The target is mouse WD repeat-containing protein 54 (Wdr54).

Target sequence: MFRRERSIPLRSSAAALSNNLSVLQLPARDLTHFGVVHGPSAQLLSAAPEGVPLAQRQLHVKEGAGVSPPLITQVHWCVLPFRVLLVLTSHRGIQMYESDGSVMVYWHALDSGDASSVQAMFARGIAASVHFICVGTCSGRVLVFDIPAKGPNIVLSEELAGHQTPITDIATERAQGQDGVADMVTADDSGVLCVWRSGPEFTLLTRIPGFGVPCPSVQLWQGIVAAGYGNGQVRLYDASTGALHVQISAHARTISALDLAPEVGKLLSAAEDTFVHIWKLNRNPESGSIEVEHCHGECISDTQVCGARFCDPLGSSFAVTGYDLAEILRFGTV

Starting nanobody, numbered sequentially along the chain: EVQLLESGGGEVQPGGSLRLSCAASGFTFSSNDISWYRQAPGKQREWVSTIRSGGYTNYAESVKGRFTISRDNAKNTLYLQMSSLRAEDTAVYYCARYSDYWSLSYDHWGQGTLVTVKP

Folding the sequences together gives this model.
């Protein structure tokens, strides 16, 4: 059973963006870092488990000659085998920082060679896959950056073509039982999903067609794609075949966040209908089918949820951001 | 200039108790968060417990209920009271301080004190 805990104040409210809460869990240091976007800035917070803010920092969209609005779409900590980078995507491009946000180590400007439509140029969707950082774009291409163990010699090594509409979200399978190989799912505004396998070149494993609604948020867990849709559905697909296993009418409006506590198989869904739900995923040992049990529902009064994330690997606490809400709400089990 | 000196390690039987100390100098002890870590032979260093400047304490699950962290700001000393010791608690114990919450590593470590729990 979850209870409301102390909130963490924000300097600026959360913007109305899907996936507008990033978390870096640091249990070995008894800390959690949070990232929240508002317009041209991202607020970074370090907090103790009891919710006391310990430190804060702000990042801004890089100044430059570009004509695009200086609006951030996401901020995310990419955890790589030898390195952690903080990545910020915007209408101007991609900024990569050391994990503490203090030093920008890489900048990638979006190509404005066809500058007739400024609003169409943006990056969105960020994930780490082995030693790569993958970032979505408004064209549906996914940029793959090869990240060195140290230093600024980051290289755009590949562009993935699998989507025809803007990327909404990217997620990587967290199980690393295979020799430097990780599966990754990408989602777009038409609801198309692509599953990739990392390697010297990324390989498309599966393409799951859309059904007329966007897919703002995805997760990949134990070969299962969890997708949250603009109509409030959560769907679970087999990552290797694309077959639909489960369809849940989870929310009345657009799902704006999904997260997963992989050690316990808990899925979190959050939506513009002001609800956060927690589900338990299990496999039936006889049939091998995926079963879903509703565990918890939380109404976040007076706000559309923009972001929601578990704050620990066991799924015993989660945090929520809401549109025009100047605090991060926190919930934990007793 | 910054120094952290652990002491109090030794050999103990299962179920026994030990109290570790960490003497600090070269910085304002009372305004810093300080932690205990341990490293068993052939294993990675693992977090044990933290006490913050404001008195908040937290513990790794493996030691919760058996270990108690405390500090004496007048003596610039950190303590770890260990009870109900088990063979898996055998390790070199370190105290550590970090200079900012954004760093992924501590900036100062002690030299360690060995705790051996005999089988």
């Amino acid at each position: 059973m979850f209870r409301r805990e102390r909130s963490i104040p924000l300097r600026s409210s959360a913007a109305a963006l899907s996936n507008n809460l990033s978390v870096l869990q640091l249990p070995a240091r008894d800390l959690t870092h949070f990232g929240v976007v508002h317009g041209p800035s991202a607020q970074l917070l370090s907090a103790a488990p009891e919710g006391v803010p310990l430190a804060q920092r702000q990042l801004h969209v890089k100044e430059g000659a570009g004509v695009s609005p200086p609006l951030i779409t996401q901020v995310h900590w990419c955890v790589l085998p030898f390195r952690v980078l903080l990545v910020l995507t915007s209408h101007r491009g991609i900024q990569m920082y050391e994990s503490d946000g203090s030093v920008m180590v890489y900048w990638h400007a979006l190509d404005s060679g066809d500058a007739s439509s400024v609003q169409a140029m943006f990056a969105r969707g960020i994930a780490a896959s082995v030693h790569f950082i993958c970032v979505g774009t408004c064209s549906g291409r996914v940029l793959v950056f090869d990240i060195p163990a140290k230093g600024p010699n980051i290289v755009l090594s590949e562009e993935l073509a699998g989507h025809q509409t803007p990327i909404t979200d990217i997620a990587t399978e967290r199980a690393q039982g295979q020799d430097g190989v990780a599966d990754m799912v990408t989602a777009d505004d038409s609801g198309v999903l692509c599953v990739w396998r990392s390697g010297p070149e990324f390989t498309l494993l599966t393409r799951i067609p859309g059904f007329g609604v966007p897919c703002p948020s995805v997760q990949l867990w134990q070969g299962i794609v969890a997708a949250g849709y603009g109509n409030g559905q959560v769907r679970l697909y087999d990552a290797s075949t694309g077959a639909l296993h489960v369809q849940i009418s989870a929310h009345a409006r657009t799902i704006s966040a999904l997260d997963l506590a992989p050690e316990v198989g808990k899925l979190l869904s959050a939506a513009e209908d002001t609800f956060v739900h927690i589900w338990k995923l299990n496999r039936n040992p006889e049939s091998g089918s995926i079963e879903v049990e509703h565990c918890h529902g939380e109404c976040i009064s007076d706000t559309q949820v923009c972001g929601a994330r578990f704050c620990d690997p066991l799924g015993s606490s989660f945090a929520v951001t809401g549109y025009d809400l100047a605090e991060i709400l926190r919930f934990g089990t007793v | 200039e910054v120094q952290l000196l652990e002491s109090g390690g030794g050999e103990v039987q299962p179920g026994g108790s030990l109290r570790l100390s960490c003497a600090a100098s070269g910085f304002t002890f009372s305004s810093n968060d300080i932690s205990w870590y341990r490293q068993a032979p052939g294993k990675q260093r693992e977090w044990v417990s933290t006490i913050r400047s404001g008195g908040y304490t937290n513990y790794a699950e493996s030691v919760k209920g058996r270990f108690t962290i405390s500090r004496d700001n007048a003596k610039n000393t950190l303590y770890l009271q260990m009870s109900s010791l088990r063979a898996e608690d055998t390790a070199v114990y370190y105290c550590a301080r970090y200079s900012d919450y954004w760093s992924l590593s501590y900036d100062h470590w002690g030299q360690g004190t060995l705790v051996t729990v005999k089988p």

All structures and binding effects described here are computed, and none has been measured.

## Candidate 1: positions 58, 98, 101 and 102

We begin with four binder mutations: asparagine 58 to lysine, tyrosine 98 to glutamine, tyrosine 101 to glycine and tryptophan 102 to valine. In the parent, here the starting nanobody, Asn58 of CDR2 hydrogen-bonds to target Asp30. In CDR3, Tyr98 rests against target Arg29, Tyr101 covers target Leu31, Leu54 and Ala55, and Trp102 spans a broad target patch including His33, Leu44, Leu45 and Gln56.

This variant is predicted to lose affinity, so the parent stays. No reliable bound arrangement emerges, leaving the new contacts unknown. Removing three aromatic rings probably sacrifices much buried surface, though no single mutation can be blamed.

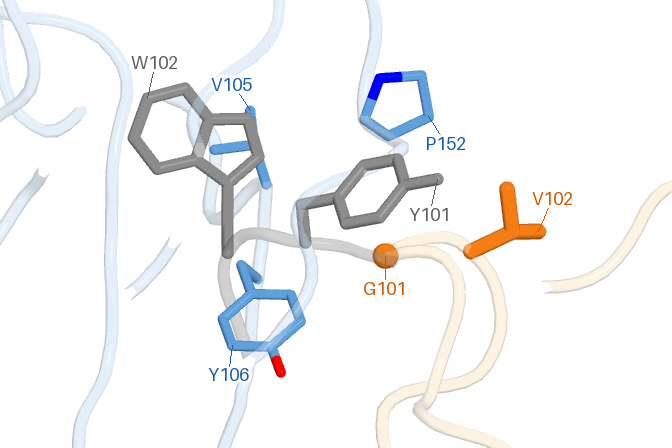
Tryptophan 102 to valine and tyrosine 101 to glycine, with the parent overlaid on the new pose, old side chains gray, new ones orange, and target Val105, Tyr106 and Pro152 blue. In every panel, a dashed line is a polar contact in that particular model; the text follows the consensus of the predictions, so the two can differ.

## Candidate 2: positions 32, 33, 56, 106 and 108

The binder mutations span all three loops: asparagine 32 to tyrosine and aspartate 33 to glutamate in CDR1, tyrosine 56 to lysine in CDR2, and tyrosine 106 to threonine and histidine 108 to tyrosine in CDR3. Of the old residues, only Tyr56 makes lasting contact, against target Pro49 and Glu50.

With these mutations the binder is expected to hold the target far more firmly, and it becomes the parent. Glu33 forms a salt bridge with target Arg29, and Lys56 pairs with target Asp30 and Glu50. Neighboring hydrogen bonds shift too: binder Arg52 and Asn58 gain bonds to the target backbone, while binder Tyr37 loses its bond to target Ala28, and Asn58 its bond to target Asp30. Better charge matching, helped by glutamate's longer reach, is a plausible reason, although the five mutations are not separated.

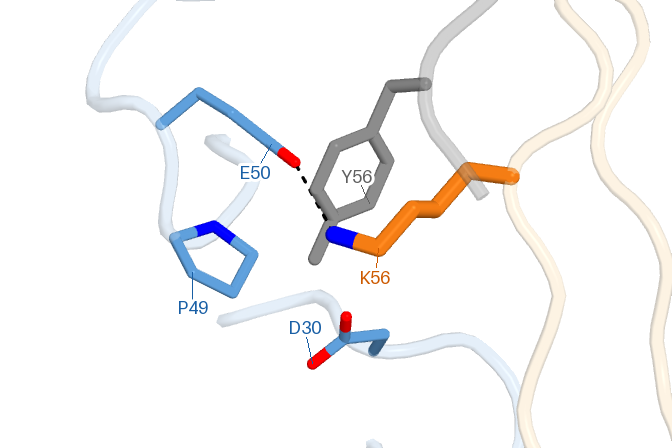
Tyrosine 56 to lysine, with target Asp30, Pro49 and Glu50.

## Candidate 3: positions 56, 98 and 108

Here the binder takes lysine 56 to tyrosine, tyrosine 98 to histidine and tyrosine 108 to histidine. The parent's Lys56 bridges target Asp30 and Glu50, Tyr98 lies against target Arg29, and Tyr108 has no regular partner.

The predicted interface is far worse than the parent's, and the candidate is dropped. It cannot be placed on the target with confidence. Losing the lysine's salt bridges may contribute, but the starting nanobody docks with Tyr56 and His108, so suspicion also falls on the smaller, more polar ring at 98.

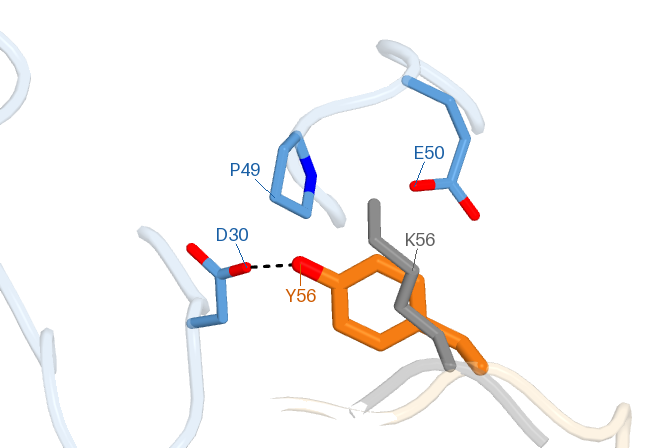
Lysine 56 to tyrosine, with target Asp30, Pro49 and Glu50.

## Candidate 4: positions 33, 101 and 102

Next come glutamate 33 to glutamine, tyrosine 101 to tryptophan and tryptophan 102 to histidine. Binder Glu33 pairs with target Arg29, Tyr101 touches target Leu54 and Ala55, and Trp102 covers the strands around target His33 and Leu44.

So modified, the binder is predicted to bind about as before, and the parent stays. The pose, however, differs. Gln33 meets target Pro27 and Ala28, Trp101 settles against target Leu24, Leu26, His33 and Ser99, and His102 finds no stable contact. The new tryptophan may compensate for the old one, so this does not show that Trp102 is dispensable in the parent's pose.

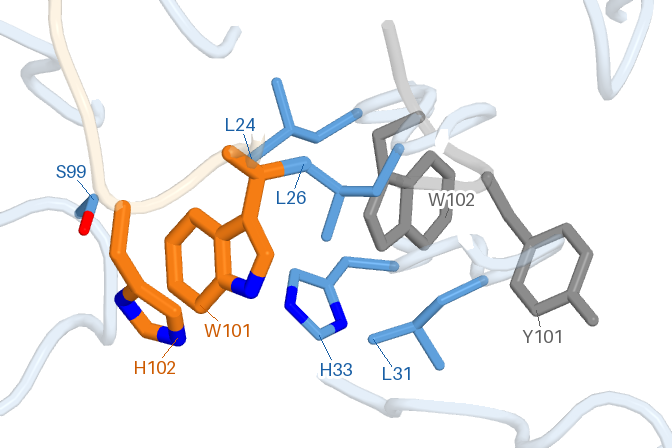
Tyrosine 101 to tryptophan and tryptophan 102 to histidine, with the parent overlaid on the new pose beside target Leu24, Leu26, Leu31, His33 and Ser99.

## Candidate 5: positions 56, 60, 105, 106 and 108

This binder combines lysine 56 to histidine, alanine 60 to leucine in the framework, and three CDR3 mutations: serine 105 to glutamate, threonine 106 to methionine and tyrosine 108 to histidine. Only Lys56 consistently engages the target beforehand, through Asp30 and Glu50.

Modelling suggests that the set enhances recognition of the target, and all five mutations are carried forward. His56 hydrogen-bonds to both target acids and lies against Glu50, while binder Arg52 picks up target Leu54. Histidine may suit this spot by offering both a polar group and a flat ring. The other four make no persistent contact, but could contribute indirectly.

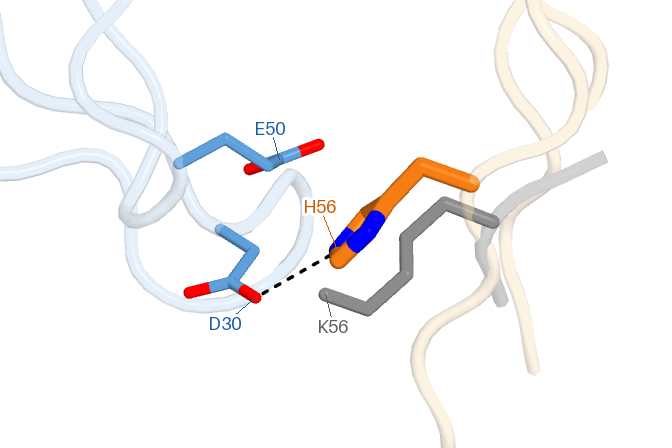
Lysine 56 to histidine, with target Asp30 and Glu50.

## Candidate 6: positions 50, 100 and 108

The mutations are threonine 50 to histidine, aspartate 100 to asparagine and histidine 108 to valine. Binder Thr50, in CDR2, grazes target Ala28. Binder Asp100, in CDR3, bonds through its backbone to target Arg29, and His108 has no lasting contact.

The modelled complex is about as tight as the parent's, and the mutations are not kept. His50 leans on target Arg29, Val108 stays unengaged, and small contacts nearby are traded. Asn100 keeps the backbone bond, which probably explains why that swap is tolerated.

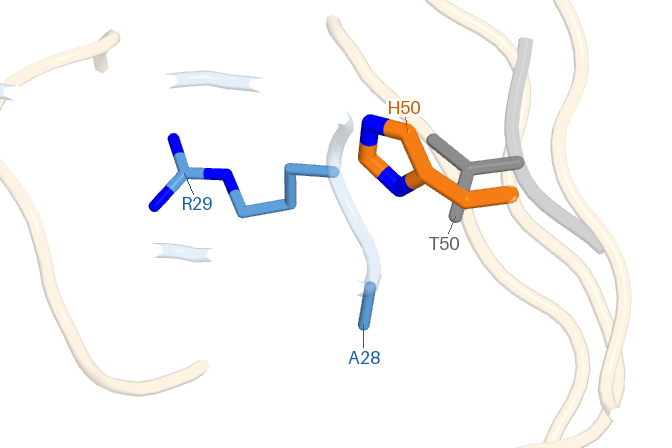
Threonine 50 to histidine, with target Ala28 and Arg29.

## Candidate 7: positions 50 and 60

Now threonine 50 to glutamine is paired with leucine 60 to alanine. Binder Thr50 only brushes target Ala28, and Leu60 has no settled contact.

The variant is expected to lose affinity and is set aside. Gln50 reaches target Arg29, but binder Glu33 no longer nestles against that arginine, and binder Arg52 leaves target Leu54. Glutamine may crowd its neighbors, or Ala60, also out of contact, may support CDR2 less well.

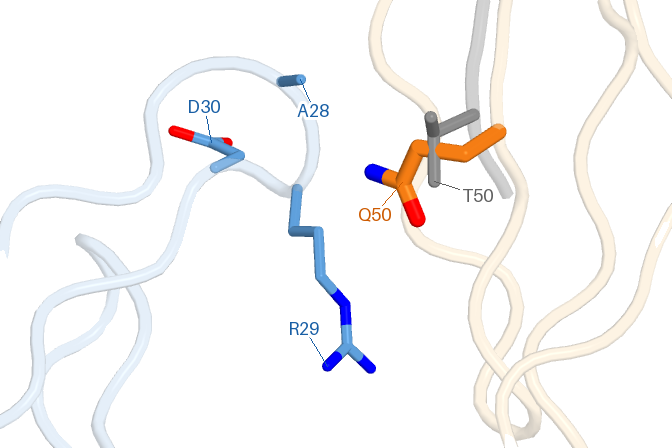
Threonine 50 to glutamine, with target Ala28, Arg29 and Asp30.

## Candidate 8: positions 54 and 60

Glycine 54 to arginine, in the binder's CDR2, accompanies leucine 60 to alanine. Neither old residue consistently touches the target.

With this pair, the binder is predicted to hold the target less firmly, so the parent remains. Neither new residue finds a partner, and binder Arg52 again loses target Leu54. The contacts explain little here.

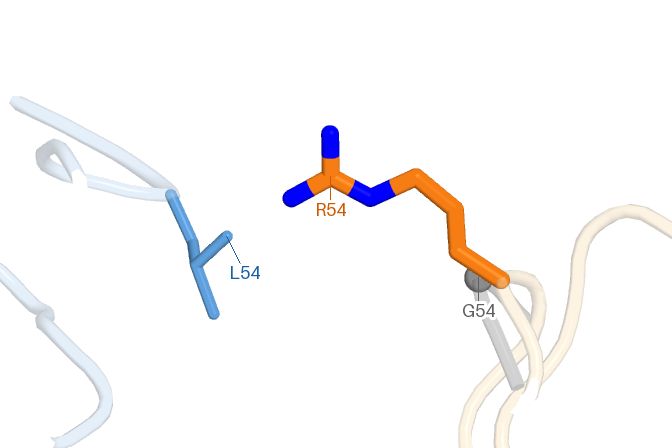
Binder glycine 54 to arginine, with target Leu54.

## Candidate 9: positions 35, 50 and 60

Serine 35 to asparagine, in CDR1, joins threonine 50 to histidine and leucine 60 to alanine. Among these binder residues, only Thr50 meets the target, lightly, at Ala28.

The computed interface is worse than the parent's, and the candidate is discarded. His50 now sits against target Asp30, while Asn35 and Ala60 make no stable contact. Binder Glu33 and Trp47 lose their packing against target Arg29 and Ala28 respectively, and binder Asn58 switches its hydrogen bond from target Pro27 to Asp30. Three candidates restoring Ala60 have now fared worse, which suggests an indirect role for Leu60, though none tests it alone.

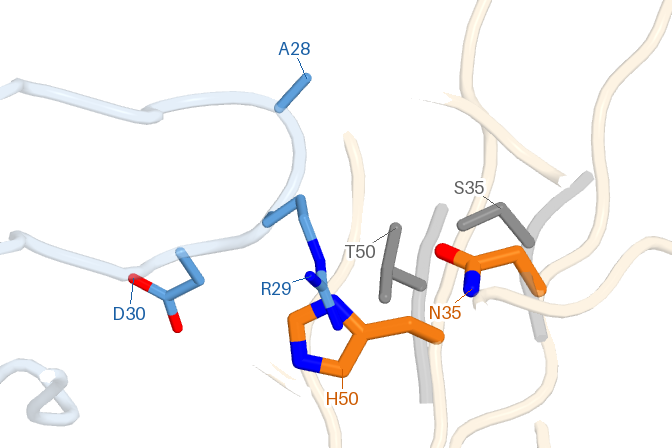
Threonine 50 to histidine and serine 35 to asparagine, with target Ala28, Arg29 and Asp30.

## Candidate 10: positions 34, 54 and 98

The binder receives isoleucine 34 to methionine in CDR1, glycine 54 to serine and tyrosine 98 to tryptophan. Tyr98 lies against target Arg29, while the other two lack regular contacts.

Carrying these mutations, the binder is predicted to bind more readily, and it becomes the parent. Ser54 adds a hydrogen bond to target Glu50, Trp98 keeps the contact with target Arg29, and Met34 stays unengaged. The serine's bond is an attractive explanation, but is not isolated. Binder Arg52 loses target Leu54 here too, so that loss alone is unlikely to explain the earlier setbacks.

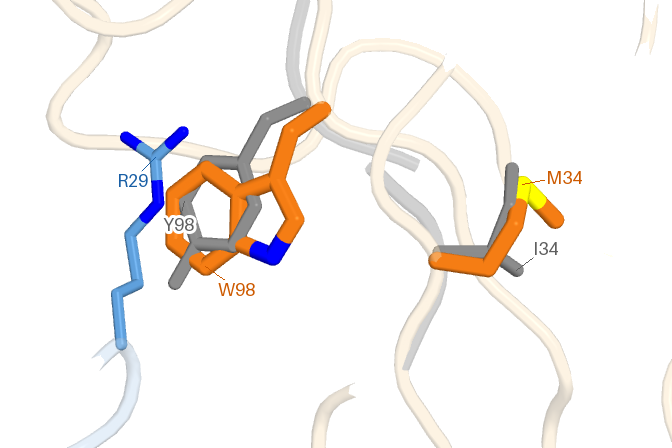
Tyrosine 98 to tryptophan and isoleucine 34 to methionine, with target Arg29.

## Candidate 11: positions 50 and 98

Threonine 50 to histidine comes with tryptophan 98 to tyrosine. In this parent, Thr50 hydrogen-bonds to the backbone of target Ala28, and Trp98 rests on target Arg29.

The model suggests that recognition is essentially unaffected, and the parent stays. His50 and Tyr98 both lie against target Arg29, so the histidine's packing may offset the lost hydrogen bond.

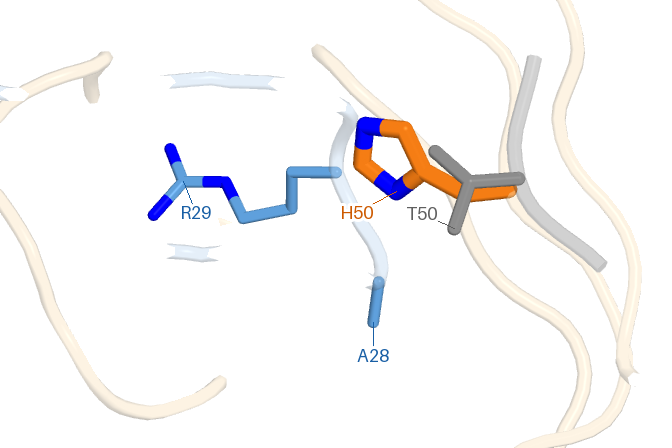
Threonine 50 to histidine, with target Ala28 and Arg29.

## Candidate 12: positions 50, 103 and 106

Threonine 50 to histidine is now combined with serine 103 to alanine and methionine 106 to leucine. Binder Thr50 bonds to target Ala28, the backbone of Ser103 in CDR3 bonds to target Arg29, and Met106 has no fixed partner.

This complex is computed to be about as tight as the parent's, and nothing is carried forward. His50 again meets target Arg29, and Leu106 stays out of contact. Ala103 preserves the backbone bond, suggesting that the serine hydroxyl matters little.

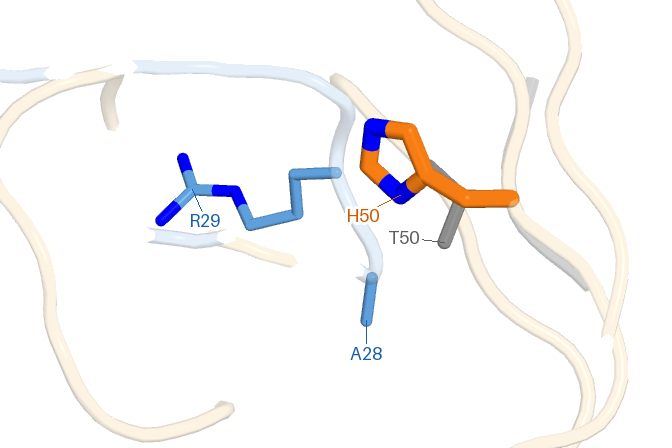
Threonine 50 to histidine, beside target Ala28 and Arg29.

## Candidate 13: positions 98 and 106

The binder mutations are tryptophan 98 to tyrosine and methionine 106 to leucine. Only Trp98 engages the target, at Arg29.

The variant is predicted to keep roughly the parent's affinity and does not replace it. Tyr98 covers the same arginine and Leu106 adds no contact, as might be expected of two conservative swaps.

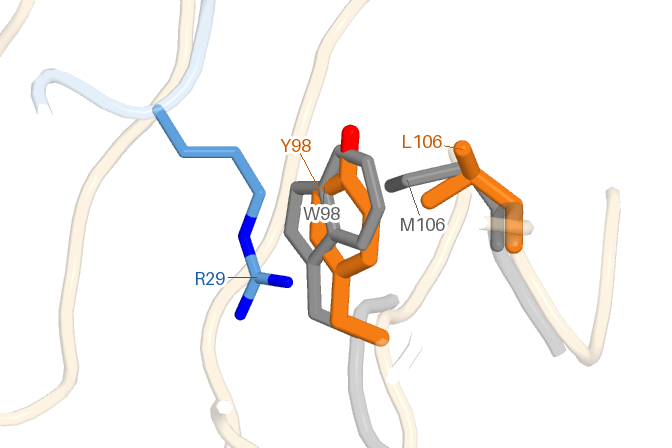
Tryptophan 98 to tyrosine and methionine 106 to leucine, with target Arg29.

## Candidate 14: position 98

Tryptophan 98 to tyrosine is made alone, changing the binder ring that rests on target Arg29.

With tyrosine, the binder is expected to hold the target about as firmly, and the parent is retained. Tyr98 keeps the arginine contact. Binder Ser54 gains packing against target Glu50, while Thr50 loses its bond to target Ala28 and Trp102 loses target Ser46 and Arg57. Either ring seems sufficient, so the gain in candidate 10 more likely comes from Ser54, Met34 or both.

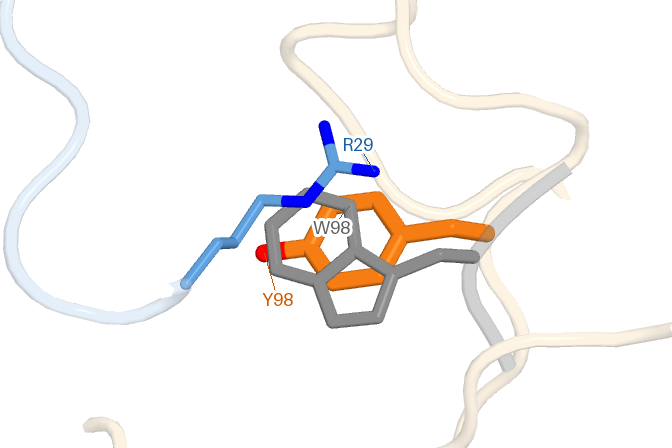
Tryptophan 98 to tyrosine, with target Arg29.

## What Wdr54 wants from a binder

The best design is candidate 10, which accumulates the mutations of candidates 2, 5 and 10 and is predicted to bind far better than the starting nanobody.

Final sequence: EVQLLESGGGEVQPGGSLRLSCAASGFTFSSYEMSWYRQAPGKQREWVSTIRSSGHTNYLESVKGRFTISRDNAKNTLYLQMSSLRAEDTAVYYCARWSDYWSLEMDHWGQGTLVTVKP

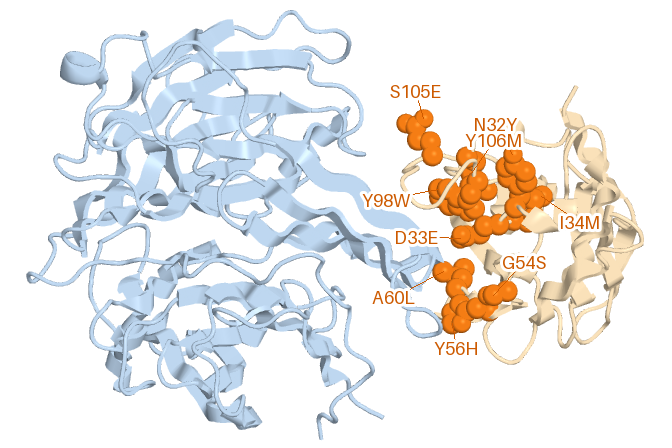
The whole final complex, with the target pale blue, the binder pale orange and side chains that differ from the start as orange spheres.

The predictions favor a binder that surrounds target Arg29 with a glutamate at 33, a tyrosine or tryptophan at 98, and backbone hydrogen bonds from 100, 101 and 103. For the acidic target residues Asp30 and Glu50, they favor positive or hydrogen-bonding side chains in CDR2, here Arg52, Ser54 and His56, with Asn58 bonding to the nearby target backbone. Large aromatic and aliphatic residues in CDR3 supply the packing: Tyr101 and Trp102 lie across the target's strands, and Leu104 meets target Leu24, Leu26 and Val84.

The predictions disfavor stripping the CDR3 aromatics together. Less certainly, since these mutations never come alone, they argue against glutamine or histidine at binder position 98, glutamine at 50, arginine at 54, and alanine in place of Leu60. Histidine at 50 and conservative swaps at 100, 103 and 106 can be tolerated, but bring no predicted gain.